# Editing a minibinder against a c-type cytochrome

A site built from short helices and proline-rich loops poses an awkward chemical problem. A binder must fit an uneven surface and compensate for the water it displaces from any polar groups. The target here was a c-type cytochrome from a Deltaproteobacteria bacterium, possibly one domain of the protein, and the binder was an 89-residue helical minibinder.

Target sequence: MRRIAALWLAPVLLWGASLALNAGAADADPAKGKQIYEIYCQTCHGPTGDGQGPVGKSLQPPPRDFTAGDFKFGGTNQDIFDVITNGAAVKGGSPLMAPWGAVIPEADRWALVKYIRSLKK

Starting binder: MKEILRGLVRILIAIDLSPSPSVETKAEALKEVVEILEEVYEGNKDEEFFKEQAEILKRYLKEIEREGDIRIARRAIREFVRAAEEYLQ

In silico complex, binder last:
């Protein structure tokens, strides 16, 4: 008998999916979006979203400037969510815009989308 | 400097955990990481960690190019992440 078998079983996966669906349909928390952005995105995209973070200013092409409100791979909420989830390399963009789908829960990716859009000047 | 390294670690973990990046995409990401590490070293030459890791990753990149094996890219990422986390302590 595995010591932590209950944590590894299918019910955890099913409940995880339910939580993601509820959060995706529910109130995305803008404060949560900001927290996640600061952890995963700010180093490249900068604290204001201008693409001039400490890693970002060394990159060619530079990271997307969110303050302009112009999104290279489509500007709908779903388009932005898909780039966060799958990364930019699948659309010919930088491999350092990584796929975050395995790291950032779905609800938090929707919160990120809301926060990123709020950075438009 | 440590903020740059934390950012690189998070990016590479995301790349490693995702099934979608090809071995070629992982290699291109590692090449960009090498360039960033070398740039950090050029600005901070008493920080040999950055030069050492750039040289290790370049050796992995030669092996990836020769073998085309995604598992070599995954090993390169995981070894870098482990070394970086130790440096950041």

All structures, and all verdicts on whether binding rose, fell or held, came from computation rather than measurement. Each variant was compared with the parent sequence, the best design at that point. Edited residues belong to the binder, and the residues they touched belong to the target.

At the outset, binder helix 1 ran past the target's P54, V55, I39, Y40, L96, A98 and W100. The following binder loop met the target's P99, and helix 2 met its P95, L96 and S58.

## 1. G7->A + I56->T

G7, in helix 1, grazed the target's T43, while I56, in helix 3, had no lasting contact. Grafting these edits onto the parent sequence improved its predicted grip, and they were carried forward.

A7 packed against T43, and T56 stayed clear of the target. The binder's I36 gained contact with the target's L59, while its E3 lost P54. Alanine plausibly filled a small gap and steadied the helix, although its effect was not isolated.

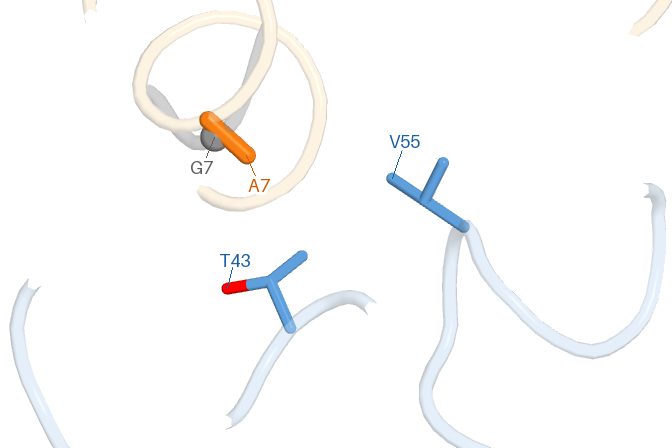
G7->A near target T43 and V55, with the old side chain gray, the new one orange and target residues blue. These views use one predicted model apiece and draw its polar contacts as dashes; the discussion ignores those that don't recur across predictions.

## 2. R10->I + L17->I

In helix 1, R10 hydrogen-bonded to the backbone of the target's I39 and packed against I39, Y40 and W100. L17 brushed A102 and V103. With these edits made, the parent sequence remained the better predicted binder.

I10 kept Y40 and W100 but lost I39 entirely. Closer packing by I17 and a new hydrogen bond from binder S18 to the target's P99 backbone evidently did not compensate. Isoleucine, branched close to the backbone, may have lacked the reach for I39.

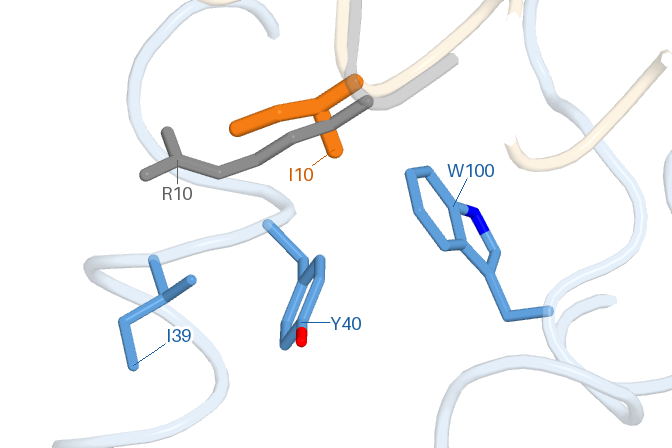
R10->I beside target I39, Y40 and W100.

## 3. K2->R + L17->A + E32->I + V33->I

In helix 1, K2 made no lasting contact and L17 skimmed the target's A102 and V103. In helix 2, E32 lay against P95 and L96, and V33 just reached L96. The variant's interface was predicted to be better, and it became the parent sequence.

I32 kept both contacts and I33 now packed against L96, while R2 and A17 remained peripheral. Replacing a carboxylate beside proline and leucine with hydrocarbon probably eased the cost of shedding water, and the larger I33 added nonpolar contact. No edit could be credited alone.

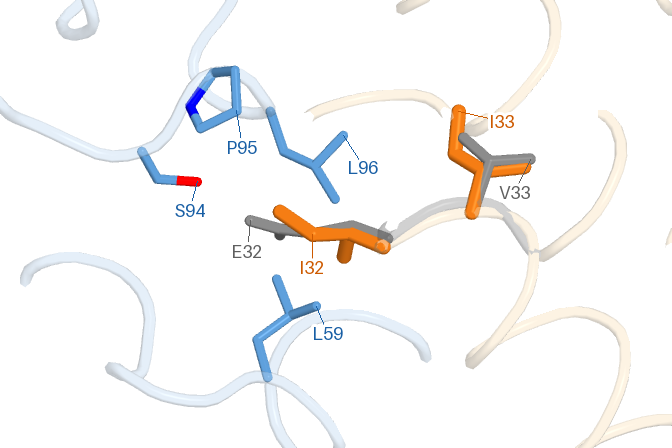
E32->I + V33->I near target L59, S94, P95 and L96.

## 4. I4->F + I13->V + A17->W + A29->W

I4 rested on the target's P54 and V55, and A29 on P95. I13 grazed V103, and A17 grazed A102 and V103. In terms of predicted binding, these edits made the binder far inferior to the parent sequence.

No reliable binding arrangement emerged. Three large aromatic side chains may have crowded the interface, particularly where alanine had been enough to reach P95.

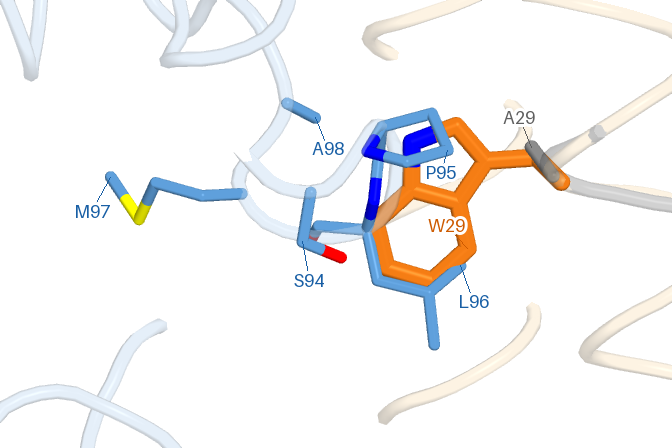
A29->W near the target loop from S94 to A98.

## 5. R10->P + A17->L + E28->S + E55->K

R10 engaged the target's I39, Y40 and W100. A17 lightly touched A102 and V103, E28 lightly touched P95, and E55, in helix 3, had no stable contact. When these edits were introduced, predicted binding was greatly weakened.

P10 kept Y40 and W100 but lost I39, and the other edited positions gained nothing. Binder I4 lost P54, and binder E39 lost its hydrogen bond to the target's S58. Proline lacks the backbone NH that a helix needs and probably distorted helix 1.

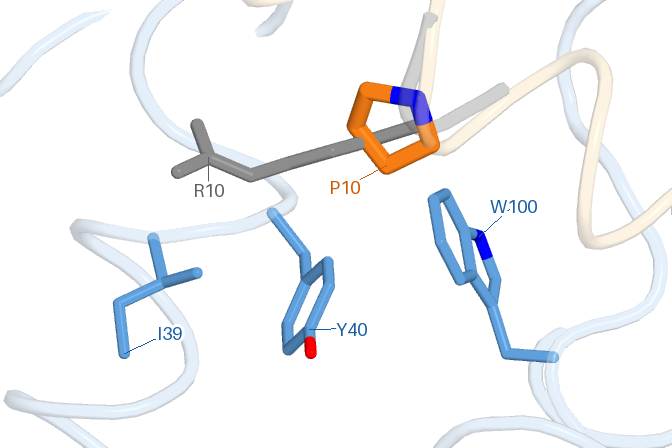
R10->P beside target I39, Y40 and W100.

## 6. E28->D + A29->M + I36->M + E39->Q

Along helix 2, E28 brushed the target's P95, A29 packed against it, I36 met L59, and E39 hydrogen-bonded to S58. The short version of the prediction was much worse binding.

The binder could not be placed with confidence. Methionine may have been too long at position 29 or too flexible at 36, but the causes could not be separated.

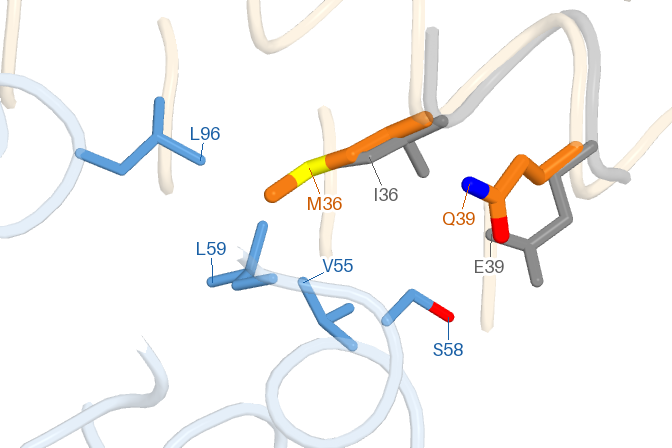
I36->M + E39->Q near target V55, S58, L59 and L96.

## 7. S18->N + E85->R

S18, in the loop after helix 1, sat against the target's P99. E85, in helix 4, had no persistent contact. Grafting the pair onto the parent sequence loosened its predicted grip.

N18 kept the packing and added a hydrogen bond to the P99 backbone, while R85 stayed off the target. These contacts did not explain the decline, but an extra hydrogen bond was clearly no guarantee of improvement.

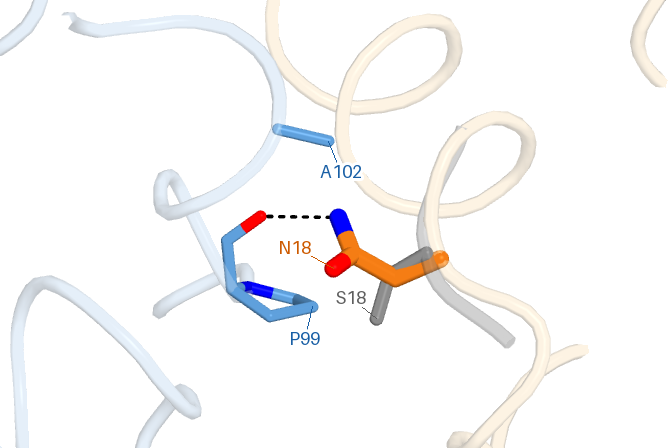
S18->N near target P99 and A102.

## 8. A7->L + I11->A + I13->K + S18->D

A7 packed against the target's T43, I11 against L96 and W100, and S18 against P99, while I13 skimmed V103. With these edits in place, the parent sequence was by far the better predicted binder.

No dependable complex was obtained. Leucine may have overfilled the space at T43 while alanine left a gap at L96 and W100, and two new charges arrived beside nonpolar residues.

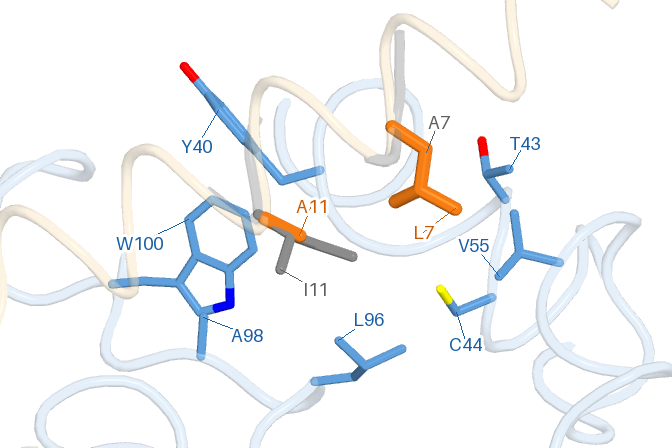
A7->L + I11->A near target Y40, T43, L96 and W100.

## 9. E3->D + R10->L

E3 lay on the target's P54, and R10 combined its hydrogen bond to I39 with packing on I39, Y40 and W100. The variant's predicted interface was about equal to that of the parent sequence, which was retained.

D3 left P54 and only grazed T43. L10 lost the hydrogen bond but, unlike isoleucine or proline, kept all three packing partners. This suggested that nonpolar contact across the patch mattered more than arginine's charged tip.

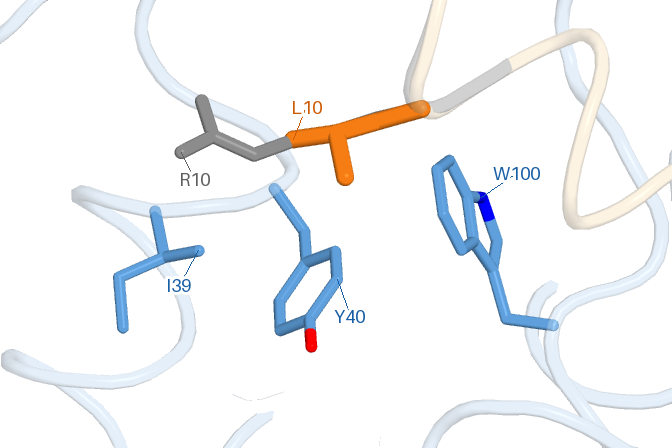
R10->L beside target I39, Y40 and W100.

## 10. E3->K + A7->V + R10->P + A14->L

Along helix 1, E3 met the target's P54, A7 met T43, R10 spanned I39, Y40 and W100, and A14 met W100. As a predicted binder, the variant was far inferior to the parent sequence.

Its position on the target was uncertain. Proline again threatened the helix, and enlarging two alanines may have pushed it away from the surface.

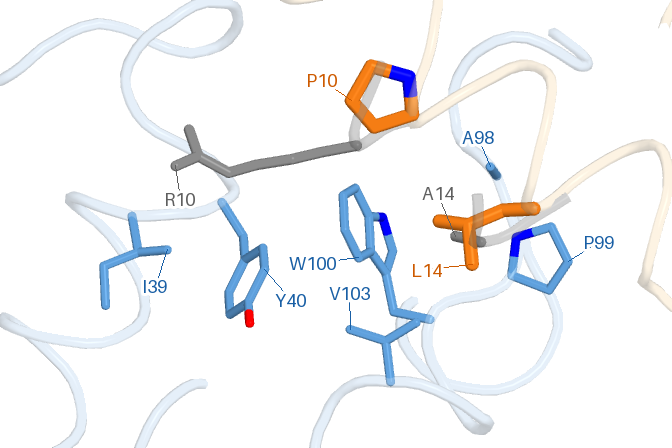
A14->L + R10->P near target I39, Y40, P99 and W100.

## 11. R10->L + K26->M

R10 lay across the target's I39, Y40 and W100, bonding to the I39 backbone, whereas K26, in helix 2, had no regular partner. When both edits were introduced, predicted binding was essentially unchanged, and the parent sequence stayed.

L10 again preserved the packing without the hydrogen bond, and M26 found no partner. Binder P21 lost the target's P99 at no apparent cost, hinting that this contact was secondary.

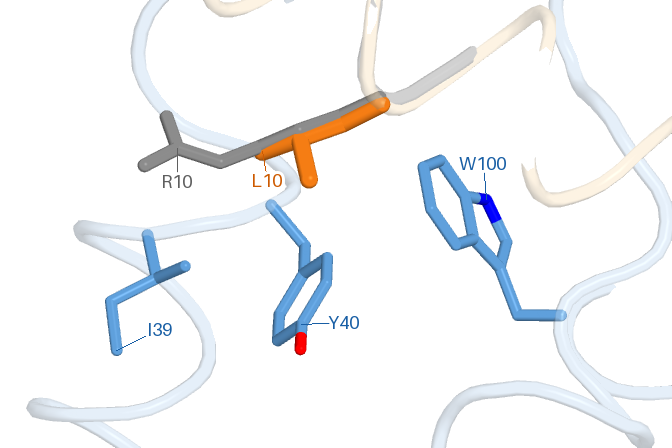
R10->L with target I39, Y40 and W100.

## 12. E3->S + I4->L

Near the start of helix 1, E3 touched the target's P54, and I4 covered P54 and V55. In short, the prediction was worse binding.

S3 only brushed T43 and L4 kept just V55, so both had left P54. Binder I36 also lost L59, and binder E39 lost its bond to S58. Because shortening E3 had been tolerated in variant 9, the altered branching at position 4 was the likelier cause.

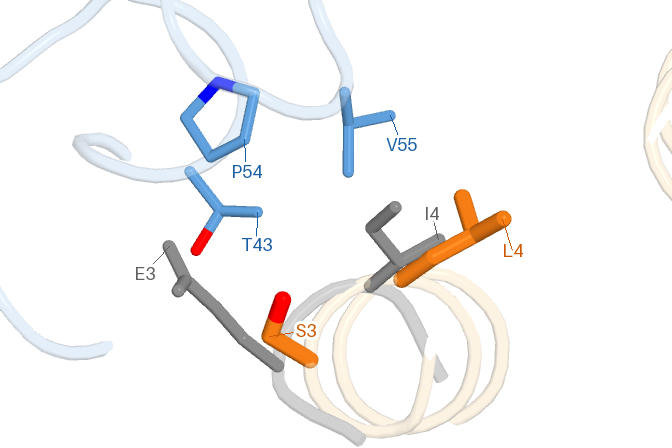
I4->L + E3->S near target T43, P54 and V55.

## 13. I13->R + A17->K + I32->M + I33->E

I13 grazed the target's V103, and A17 grazed A102 and V103. I32 packed against P95 and L96, and I33 against L96. Grafting these edits onto the parent sequence greatly loosened its predicted grip.

The binder adopted a different pose, with M32 against T43 and none of the three new charged residues in sustained contact. Charges facing nonpolar surface, especially glutamate at L96, probably disfavored the original arrangement.

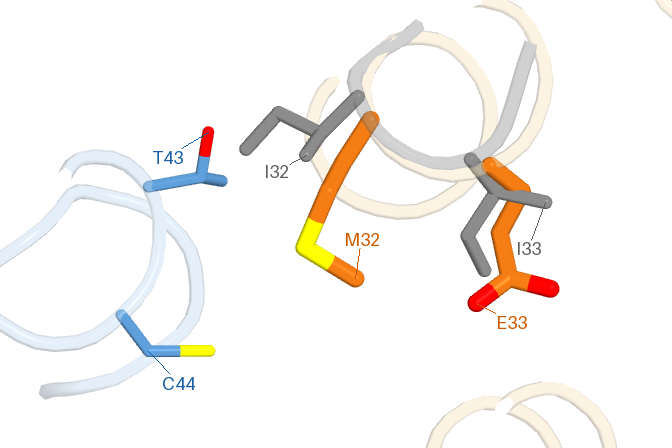
I32->M + I33->E with target T43 and C44.

## 14. E3->D + I4->S + I11->G + A17->P

E3 rested on the target's P54, I4 on P54 and V55, and I11 on L96 and W100. A17 lay at the fringe, by A102 and V103. Once these edits were made, the parent sequence was predicted to be much the better binder.

No convincing placement was found. Two hydrophobic side chains had been stripped from the interface, and glycine and proline may also have destabilized helix 1.

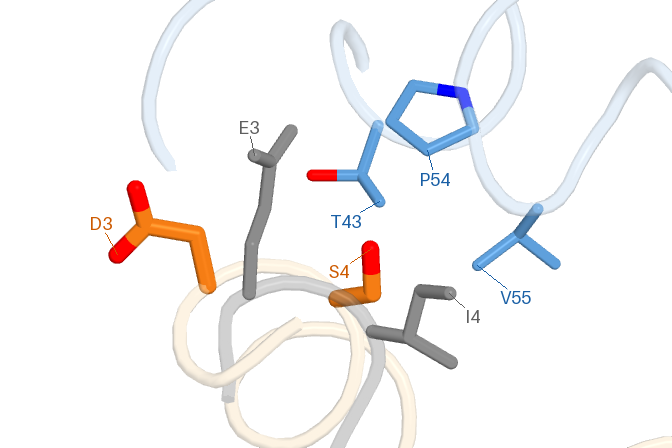
I4->S + E3->D near target T43, P54 and V55.

## 15. I4->H + I11->T + A14->I + A29->D

I4 contacted the target's P54 and V55, I11 contacted L96 and W100, and A14 and A29 sat against W100 and P95, respectively. The predicted interface was far worse than that of the parent sequence.

The complex had no well-defined geometry. Three nonpolar contacts had been handed to polar side chains, which are costly to bury, and I14 may have crowded W100.

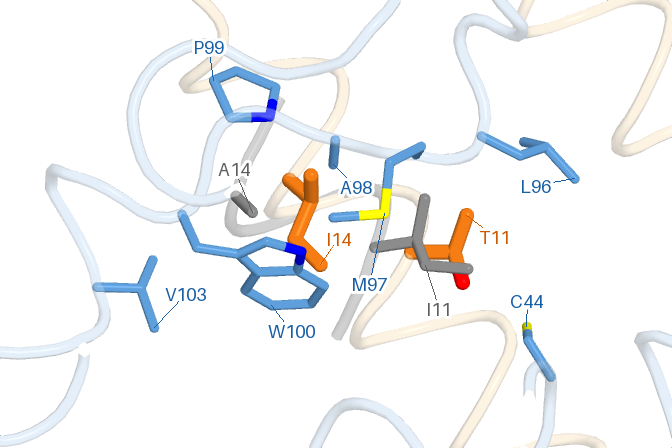
I11->T + A14->I near target L96, A98, P99 and W100.

## 16. R10->L + E48->P

R10 held its contacts with the target's I39, Y40 and W100, while E48, in helix 3, had none that lasted. In terms of predicted binding, the variant was on par with the parent sequence, which was kept.

L10 once more retained the three packing partners without the hydrogen bond. P48 stayed off the interface, which perhaps explained why this proline was tolerated.

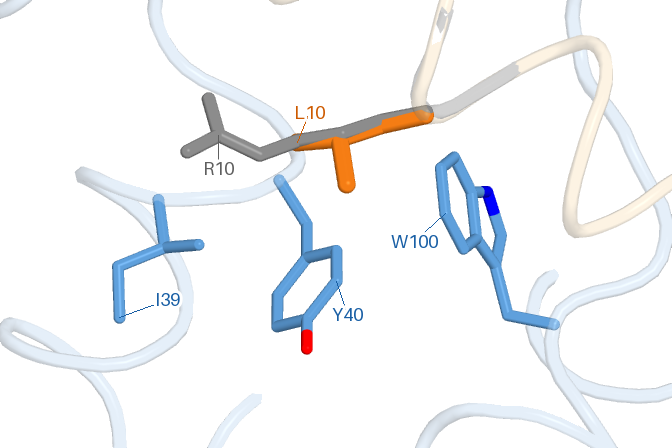
R10->L next to target I39, Y40 and W100.

## 17. I11->M + I13->H + P21->I + A29->R

I11 lay against the target's L96 and W100, I13 skimmed V103, the loop residue P21 met P99, and A29 met P95. When these edits were introduced, predicted binding was sharply weakened.

No trustworthy pose resulted. A long, charged arginine against P95 was a plausible cause, as were a poorer fit at position 11 and a looser loop without proline.

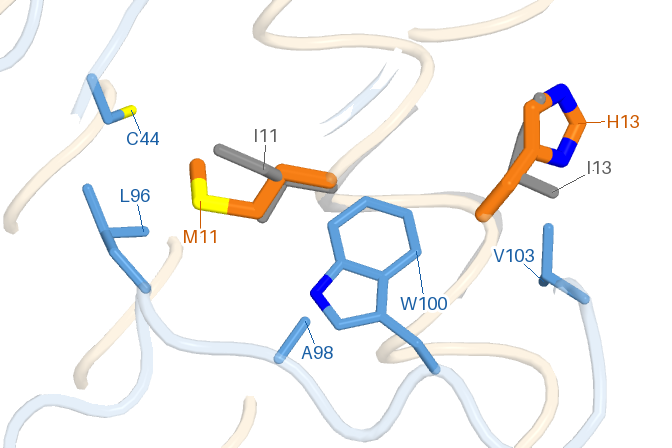
I11->M + I13->H near target L96, A98, W100 and V103.

## 18. T25->V + I32->Y

In helix 2, T25 lightly touched the target's A89 and P95, and I32 packed against P95 and L96. The prediction, in brief, was much worse binding.

Y32 instead packed against Y40 and T43 and hydrogen-bonded to the Y40 backbone, while V25 brushed P54, V55 and S58. These new partners implied that helix 2 had moved, possibly because tyrosine did not fit against P95 and L96.

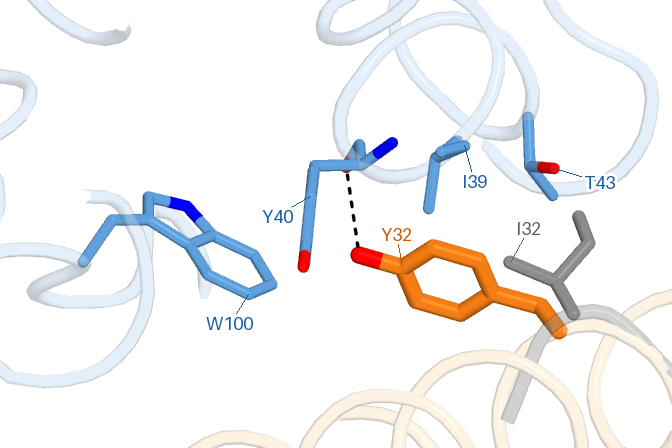
I32->Y with target I39, Y40, T43 and W100.

## 19. R10->K + A14->Y

R10 and A14, a helical turn apart, both packed against the target's W100, and R10 also engaged I39 and Y40. Grafting these edits onto the parent sequence severely loosened its predicted grip.

The binder's location could not be resolved. Since position 10 had tolerated leucine, the bulk of tyrosine against W100 was the stronger suspect, although lysine was never tested alone.

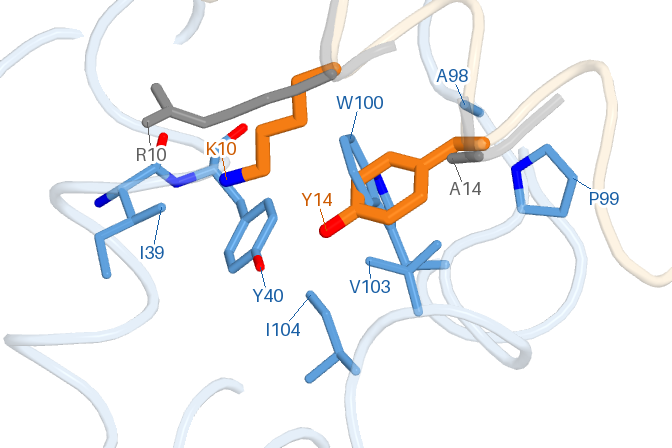
A14->Y + R10->K near target I39, Y40, P99 and W100.

## What the predictions favored

The best design was variant 3, carrying K2->R + G7->A + L17->A + E32->I + V33->I + I56->T. It had a confidently modelled interface and was predicted to bind far better than the starting design.

Final sequence: MREILRALVRILIAIDASPSPSVETKAEALKIIVEILEEVYEGNKDEEFFKEQAETLKRYLKEIEREGDIRIARRAIREFVRAAEEYLQ

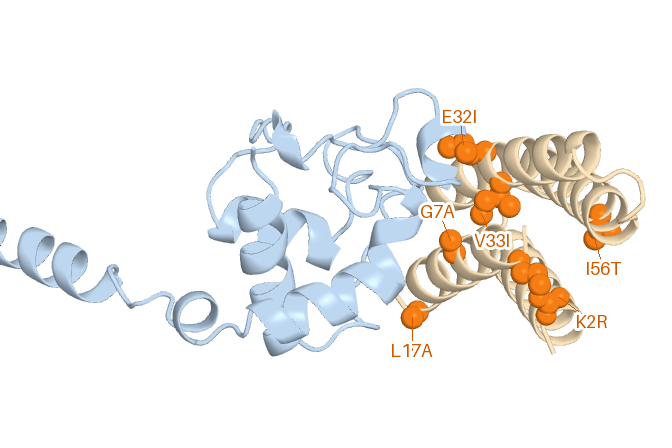
The final complex, with the target pale blue, the binder pale orange and side chains that differ from the start shown as orange spheres.

The predictions favored a closely fitted, largely nonpolar face formed by binder helices 1 and 2. Isoleucine suited position 4 against the target's P54 and V55, position 11 against L96 and W100, and positions 32 and 33 over the P95 and L96 patch. Binder I15 on A98, I36 on L59 and the hydrogen bond from E39 to S58 extended the interface. Alanine suited positions 7, 14 and 29, facing T43, W100 and P95. Position 10 accepted arginine or leucine, both of which spanned the target's I39, Y40 and W100.

Most edits were made in groups, so the cautions are inferences. The predictions disfavored enlarging those three alanines, putting proline in helix 1, shrinking or polarizing the interface isoleucines, and placing tyrosine at position 32. Added hydrogen bonds appeared only in variants with weaker predicted binding, so well-fitted hydrophobic packing was the better guide for this target.